# A nanobody against an antibiotic biosynthesis monooxygenase family protein

The target is an antibiotic biosynthesis monooxygenase family protein from Streptosporangiales, or possibly one domain of it.

Target sequence: MIAVTRFTVPAEEAESFTGQARSVLTALETMPGHDGGRLARAMDDQDLWLMITEWEGAGFYRRALSNFEVRMAILPLMTYMINEPGAYEPV

Starting nanobody, numbered sequentially like the target: QVQLQESGGGLVEAGGSLRLSCLGSGLTVSDYDMGWFRQAPGKEREFVASIFSGDGATNYADSVKGRFTISRDNAKNTVYLQMSSLKPEDTAVYYCAGLSNFSTVVWGQGTQVTVSS

Predicted starting complex, target first:
Amino acid sequence: MIAVTRFTVPAEEAESFTGQARSVLTALETMPGHDGGRLARAMDDQDLWLMITEWEGAGFYRRALSNFEVRMAILPLMTYMINEPGAYEPV
Amino acid sequence: QVQLQESGGGLVEAGGSLRLSCLGSGLTVSDYDMGWFRQAPGKEREFVASIFSGDGATNYADSVKGRFTISRDNAKNTVYLQMSSLKPEDTAVYYCAGLSNFSTVVWGQGTQVTVSS
Repeated sequence: MIAVTRFTVPAEEAESFTGQARSVLTALETMPGHDGGRLARAMDDQDLWLMITEWEGAGFYRRALSNFEVRMAILPLMTYMINEPGAYEPV
Repeated sequence: QVQLQESGGGLVEAGGSLRLSCLGSGLTVSDYDMGWFRQAPGKEREFVASIFSGDGATNYADSVKGRFTISRDNAKNTVYLQMSSLKPEDTAVYYCAGLSNFSTVVWGQGTQVTVSS
């Protein structure tokens, strides 16, 4: 199962955002069923960022999002999140 | 289709109180991690308060602790922000937001709060 979250981040906020996003990845890394995670920036749009994580299944991802530390780490990122589907099943 | 609609913003004197409402349509607010955010002119949008799905745990930014209270009325599918002891620095557009258990975010349109001295 693949989770993708995209963010719009003003250039002057990129350093703070990167620290916050890495804290989310670190918190998710400790959760059962976690199979990888990356933070990346679009090569042709410097304000566009991508977080991708991989999970053994959708239930593992859903349970990870219910963890207190994960939820607290996500709160400051919500201001940057693009409103779009974030959970994908492999085909 | 999920939507959030804020109401209750307005002009209030310093030291006063105001209650904001966030009505959910097409979603059950108790299934979402719900929050209030605010943005003053020329500033970045900042976290104000949250109420989590399930047990309803609440969290507050340090700047509003003891003055603001977030709550949820499941029967009305509404999240509230009770603001007390308002200060001019609380002047902002206040946004309601929800996060699904699959990381999908939804935002309201915002409601203006203006605190006069």

Every structure and every effect on binding described here is a computational prediction, not a measurement.

## CDR1 and CDR2 at the target's helical face

Step 1 substitutes D33L in the binder's CDR1, and predicted binding is reduced. D33 forms a salt bridge with target R71, whereas leucine only rests against R71 and L75. Binder S53 also loses its hydrogen bonds to R71, and binder F52 its contact with L75. The acid probably holds the arginine in place for its neighbours. The starting design remains the incumbent, the running best on which each step builds.

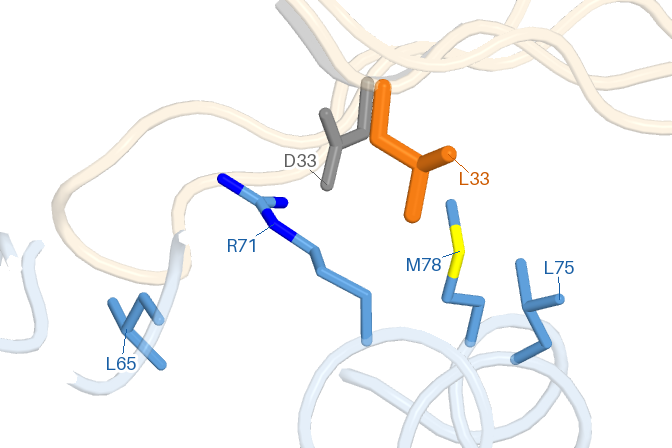
D33L near target R71 and L75, with the old side chain gray, the new one orange and target residues blue. In every panel, a dashed line is a polar contact in that particular model; the text counts only contacts that most of the models share.

Step 2 combines F52N and N59A in CDR2 with S100G in CDR3, and predicted binding falls sharply. In the incumbent, F52 lies across target F68, R71, M72 and L75, N59 meets M72, and S100 grazes L65. The variant cannot be placed reliably. Losing the aromatic ring is a plausible cause, although the substitutions are not separated.

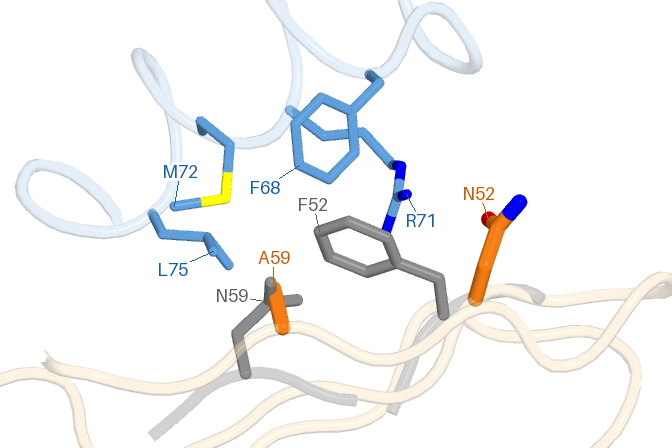
F52N and N59A beside target F68, R71, M72 and L75.

## CDR3 and the neighbouring CDR2 surface

Step 3 makes L99F, N101G and V105I, all in CDR3, and predicted binding is improved. The binder shifts on the target. Position 99 exchanges target I74 and M81 for L75 while keeping M78. G101 gives up the asparagine's contact with R62 and only brushes L65 and I74, while I105 lacks the valine's contacts with M81 and N83. Binder S53 also loses a hydrogen bond to R71.

The gain may lie with binder F102, which leaves target A87 and now sits among T5, V24, M51, L65, I74 and M81, a largely hydrophobic pocket. A flexible glycine next door could permit this, but no substitution can be credited alone. All three enter the incumbent.

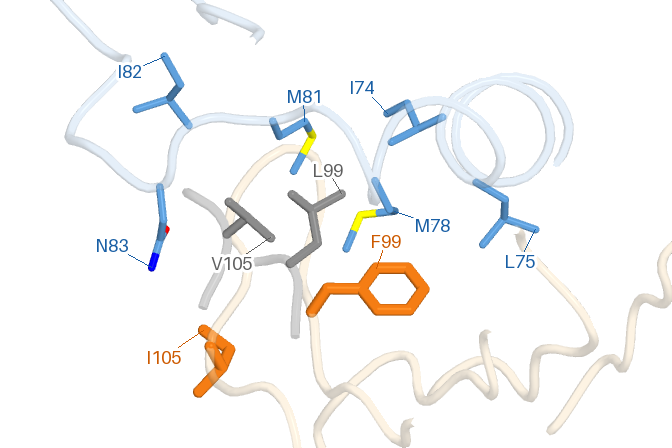
L99F and V105I with target I74, L75, M78, M81 and N83.

In step 4, the CDR3 substitution T104A reduces predicted binding. The backbone of T104 hydrogen-bonds to target N83, while alanine makes no lasting contact. Since alanine has the same backbone atoms, the branched threonine may act by shaping the loop.

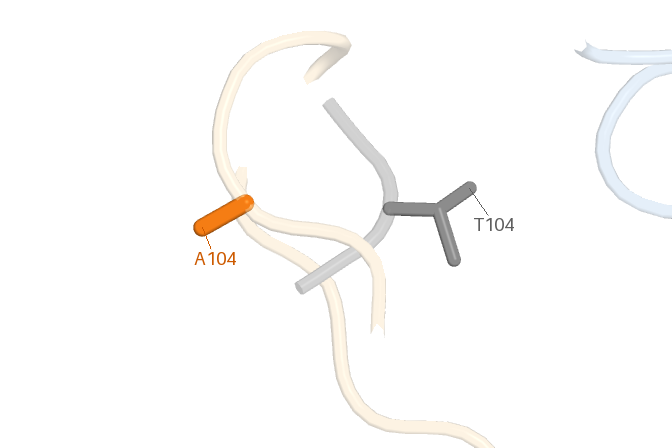
T104A, with the earlier binder laid onto the new pose and no target residue near enough to draw.

Step 5 introduces F52R in CDR2, and predicted binding is greatly reduced. No dependable complex emerges. Arginine would replace the ring lying against target F68, M72 and L75 with a positive charge beside R71, a likely mismatch on both counts.

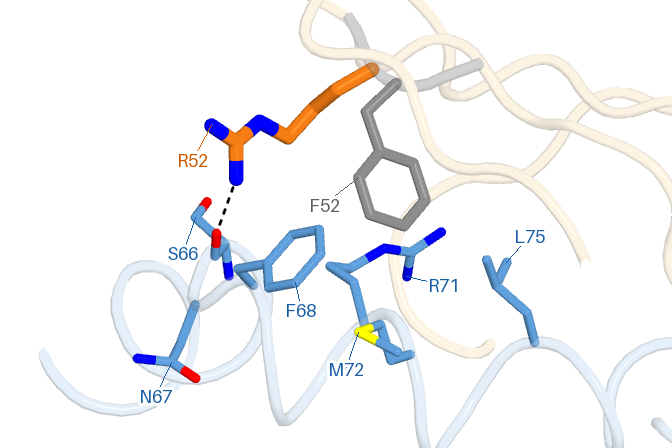
F52R among target F68, R71, M72 and L75.

With T104H in step 6, predicted binding is reduced. Histidine makes only glancing contact with target N83, and the backbone hydrogen bond is gone. A smaller and a larger residue have now both lost it, consistent with threonine supporting the local conformation.

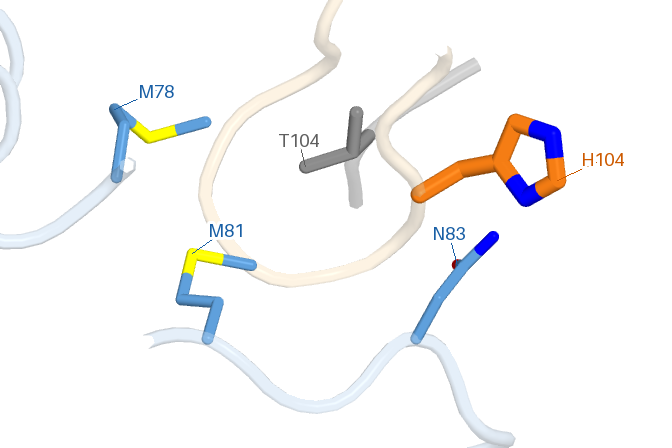
T104H near target M78, M81 and N83.

Step 7 makes S50Q in CDR2, with a large reduction in predicted binding. The small serine fits against target L75, and with glutamine the binder's position becomes uncertain. There is probably too little room here for a longer polar side chain.

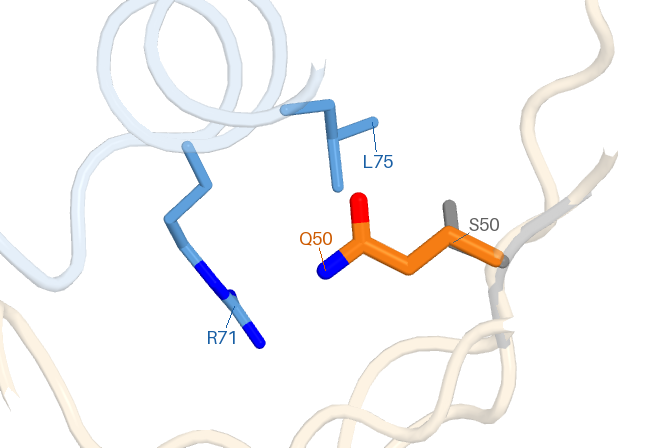
S50Q beside target R71 and L75, with the variant laid onto the earlier design's pose.

Step 8 joins D31K in CDR1 to F99A and I105V in CDR3, and predicted binding is reduced. Neither residue at position 31 engages the target steadily. A99 keeps target M78 but loses L75, while V105 gains contact with M81 and a backbone hydrogen bond to N83. Binder S53 recovers a hydrogen bond to R71, but binder F37 and N59 lose T79 and L75, respectively. Alanine may leave the hydrophobic surface underfilled, though its effect is not isolated.

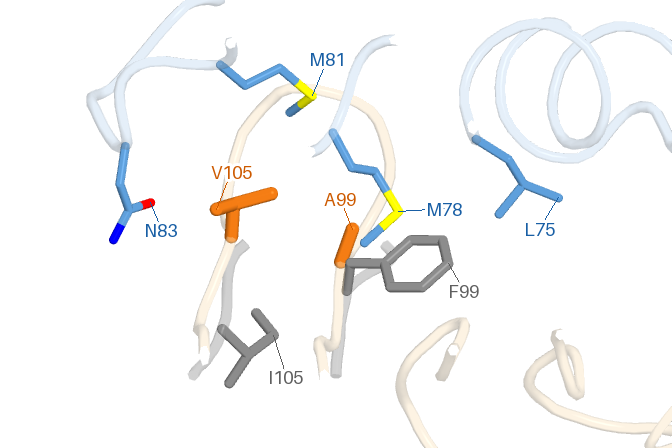
F99A and I105V with target L75, M78, M81 and N83.

F52H, in step 9, reduces predicted binding greatly. The binder has no well-defined placement on the target. Histidine keeps a flat ring but is smaller and more polar than phenylalanine, so aromaticity alone seems insufficient against target F68, M72 and L75.

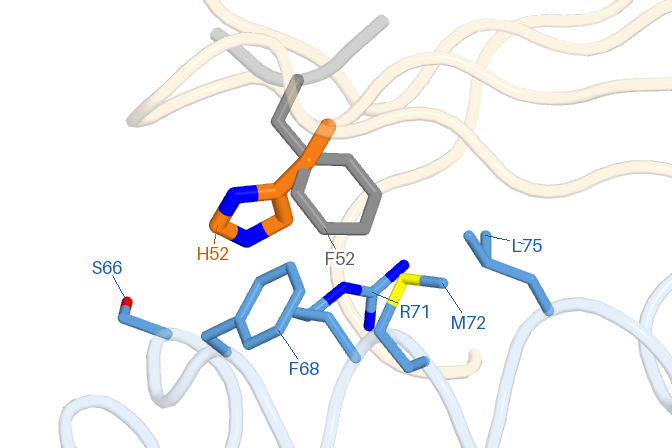
F52H facing target F68, R71, M72 and L75.

Step 10 brings together S53T in CDR2 with F99L and F102W in CDR3, and predicted binding is reduced. T53 loses the backbone hydrogen bond to target R71, and L99 trades L75 for M81 while retaining M78. W102 keeps V24, L65 and I74 and reaches L28, but loses T5, M51 and M81. Framework E44 of the binder gains a hydrogen bond to target Y80. The larger ring may suit the pocket less well, or the lost bond to R71 may matter more.

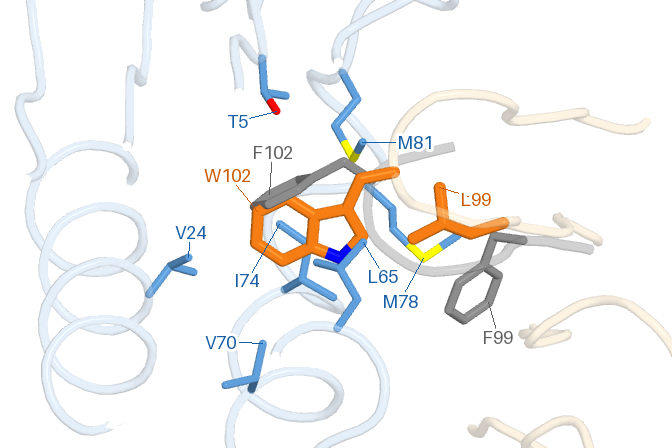
F102W and F99L with target T5, V24, L65, I74, M78 and M81.

## The flanks of the aromatic contacts

Step 11 makes G101W in CDR3, and predicted binding drops steeply. Where glycine skims target L65 and I74, tryptophan lies against A58, Y61, R62 and L65. The binder shifts, and its N59 and F99 both lose target L75. The added contact apparently comes at the expense of the overall fit.

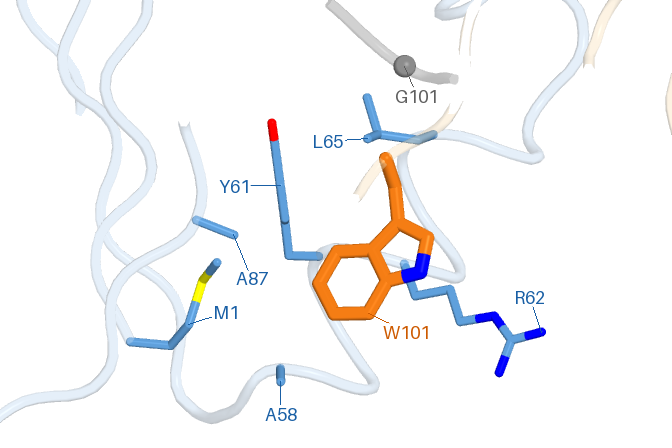
G101W near target A58, Y61, R62 and L65, with the earlier binder laid onto the new pose.

For G101M in step 12, predicted binding is also greatly reduced. No trustworthy arrangement of the complex is found. Even a flexible side chain may crowd target L65 and I74, or the loop may need a backbone conformation that glycine adopts most easily.

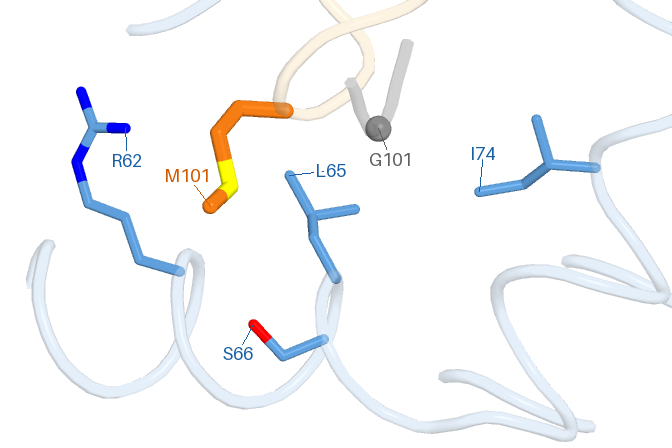
G101M beside target R62, L65, S66 and I74.

Step 13 substitutes F52E in CDR2, and the reduction in predicted binding is large. Glutamate could in principle pair with target R71, yet the model settles on no reliable complex. With both charges disfavoured, the position appears to require hydrophobic coverage of target F68, M72 and L75.

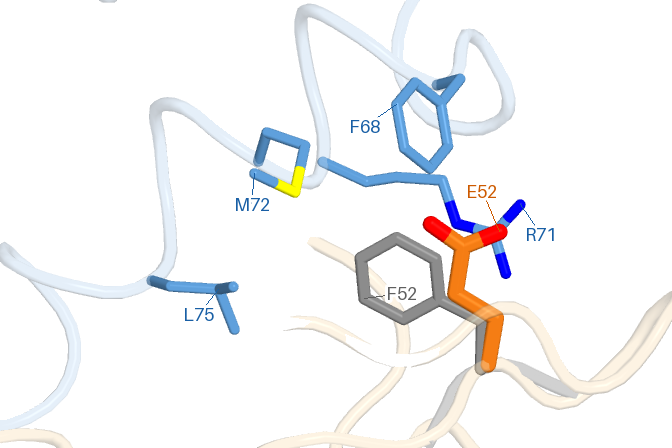
F52E near target F68, R71, M72 and L75, with the variant laid onto the earlier design's pose.

Step 14 makes N59Q in CDR2, leaving predicted binding essentially unchanged. Both amides touch target M72 and L75, so the extra methylene reaches nothing new. The incumbent keeps N59.

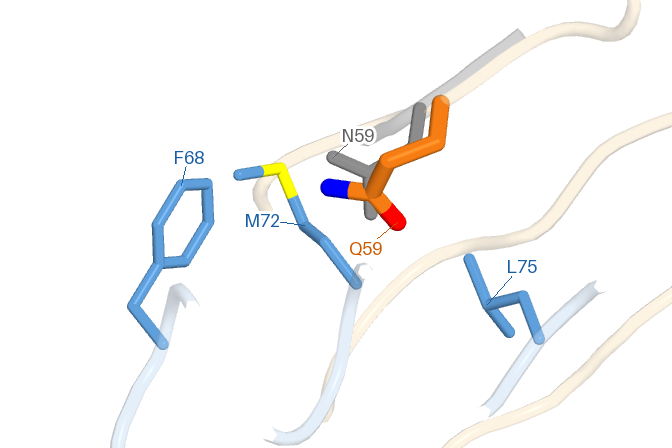
N59Q with target F68, M72 and L75.

After G101F in step 15, predicted binding is much reduced. The light contact of glycine with target L65 and I74 gives way to an unresolved binding mode. As with tryptophan and methionine, bulk seems poorly accommodated at this point in CDR3.

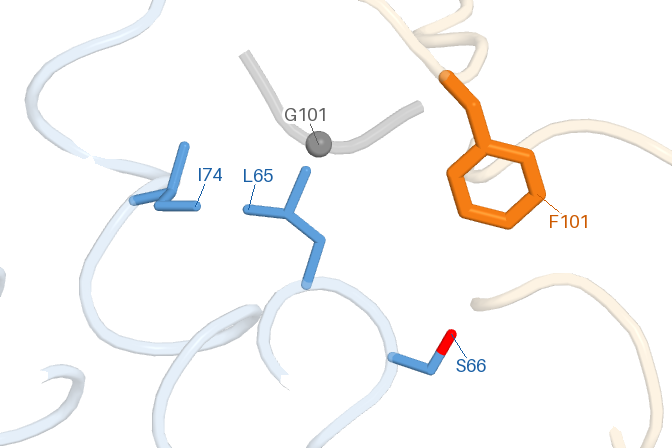
G101F near target L65, S66 and I74, with the variant laid onto the earlier design's pose.

## The hydrophobic surface from target F68 to M81

Step 16 introduces N59V in CDR2, and predicted binding is improved. Valine retains target M72 and L75 and adds F68. Binder A57 also meets F68, and binder S53 regains a hydrogen bond to R71. A compact nonpolar side chain probably suits this hydrophobic patch better than either amide. V59 joins the incumbent.

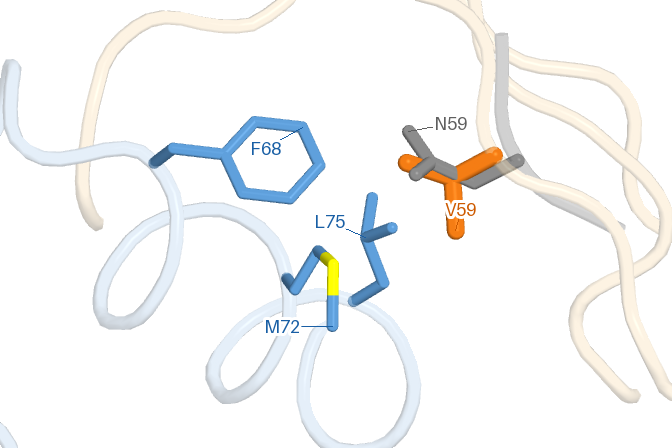
N59V beside target F68, M72 and L75.

Step 17 combines F52L and V59I in CDR2 with G101N in CDR3, and predicted binding is reduced severely. The variant has no credible placement, so its contacts cannot be compared. Leucine removes the ring from target F68, R71 and L75, isoleucine enlarges a neighbouring contact, and asparagine restores a side chain near L65 and I74. Any of these could contribute.

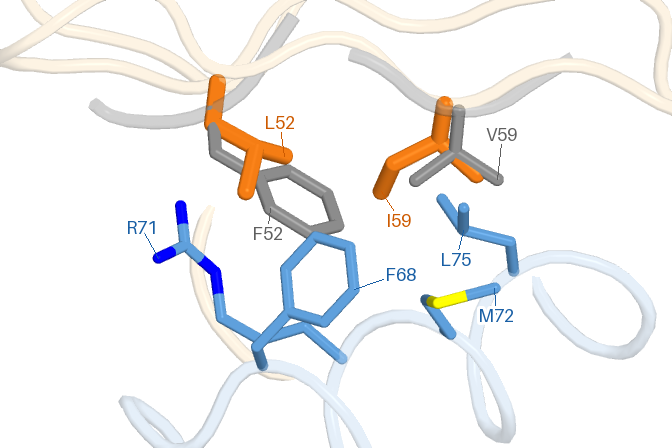
V59I and F52L with target F68, R71, M72 and L75.

Step 18 makes S53T and V59I in CDR2 and S103L in CDR3, and predicted binding is greatly reduced. T53 no longer hydrogen-bonds to target R71, echoing step 10. I59 keeps M72 but loses F68 and L75 despite its greater size. Position 103 stays marginal, brushing N83 instead of M81. The weakened CDR2 contacts are a likely explanation, but their shares are unknown.

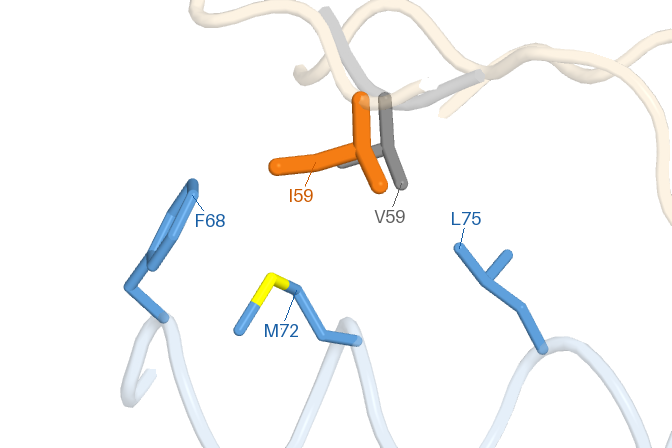
V59I near target F68, M72 and L75.

In step 19, the CDR3 substitution F99L improves predicted binding. Leucine, the starting residue, keeps target M78 and exchanges L75 for M81. Binder F102 gains a backbone hydrogen bond to target T5 and contact with F7, both in a strand, and the backbone of binder S103 bonds to that of target E84. These gains appear to outweigh the loss of the bond from binder T104 to N83 and of contacts from binder F37 to T79 and A57 to F68.

The smaller residue may let CDR3 seat more closely. L99 is carried forward, and its benefit here suggests that the reduction in step 10 came from the accompanying substitutions or the different background.

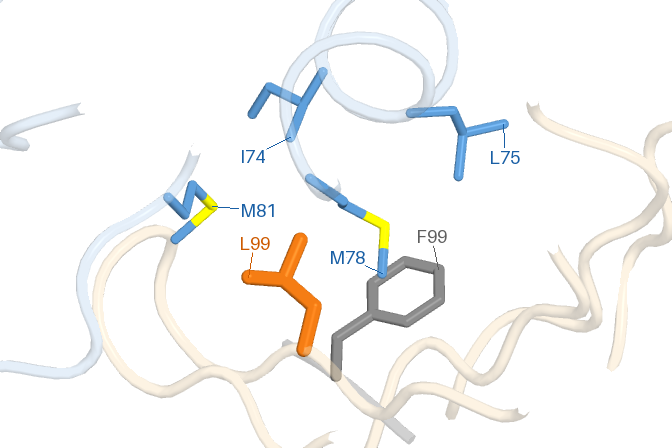
F99L with target I74, L75, M78 and M81.

## What the target asks of a binder

The best design overall is that of step 19, which differs from the start by N59V, N101G and V105I. Its modelled interface is confident, and its predicted binding is greatly improved over the start.

Final sequence: QVQLQESGGGLVEAGGSLRLSCLGSGLTVSDYDMGWFRQAPGKEREFVASIFSGDGATVYADSVKGRFTISRDNAKNTVYLQMSSLKPEDTAVYYCAGLSGFSTIVWGQGTQVTVSS

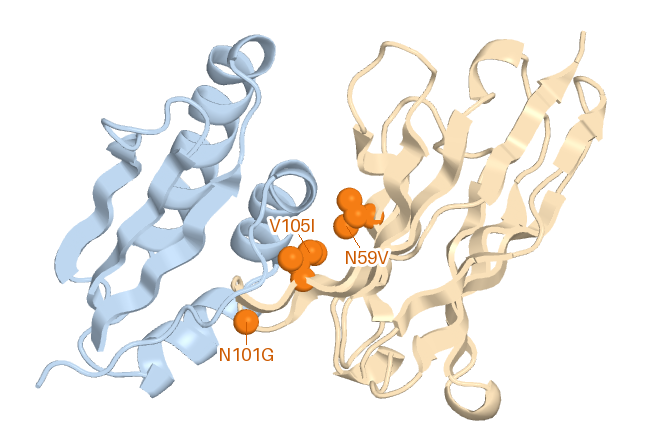
The final complex, with the target pale blue, the binder pale orange and side chains that differ from the start as orange spheres.

The predictions favour a binder that covers the target's helical surface from F68 to T79 with closely fitted, mostly hydrophobic side chains. This means phenylalanine at binder position 52, compact valine at 59 and small serine at 50, with framework F37, R45, F47 and W107 contacting target L75, M78 and T79. Target R71 is best met by an acid at binder position 33 and a hydrogen-bonding serine at 53.

In CDR3, the predictions favour leucine at 99 against target M78 and M81, glycine at 101, and phenylalanine at 102 in the pocket lined by target T5, F7, V24, M51, L65, I74 and M81. Backbone hydrogen bonds to target T5, N83 and E84 secure the loop. Binder I105 contacts M78, M81 and N83, although its advantage over valine is never isolated.

The predictions argue against charged or polar replacements at binder position 52, bulk at 101, glutamine at 50, loss of the acid at 33, and alanine or histidine at 104. T53, I59 and W102 are also doubtful, though they appear only in combinations. On this target, a larger side chain is no assurance of a better predicted fit.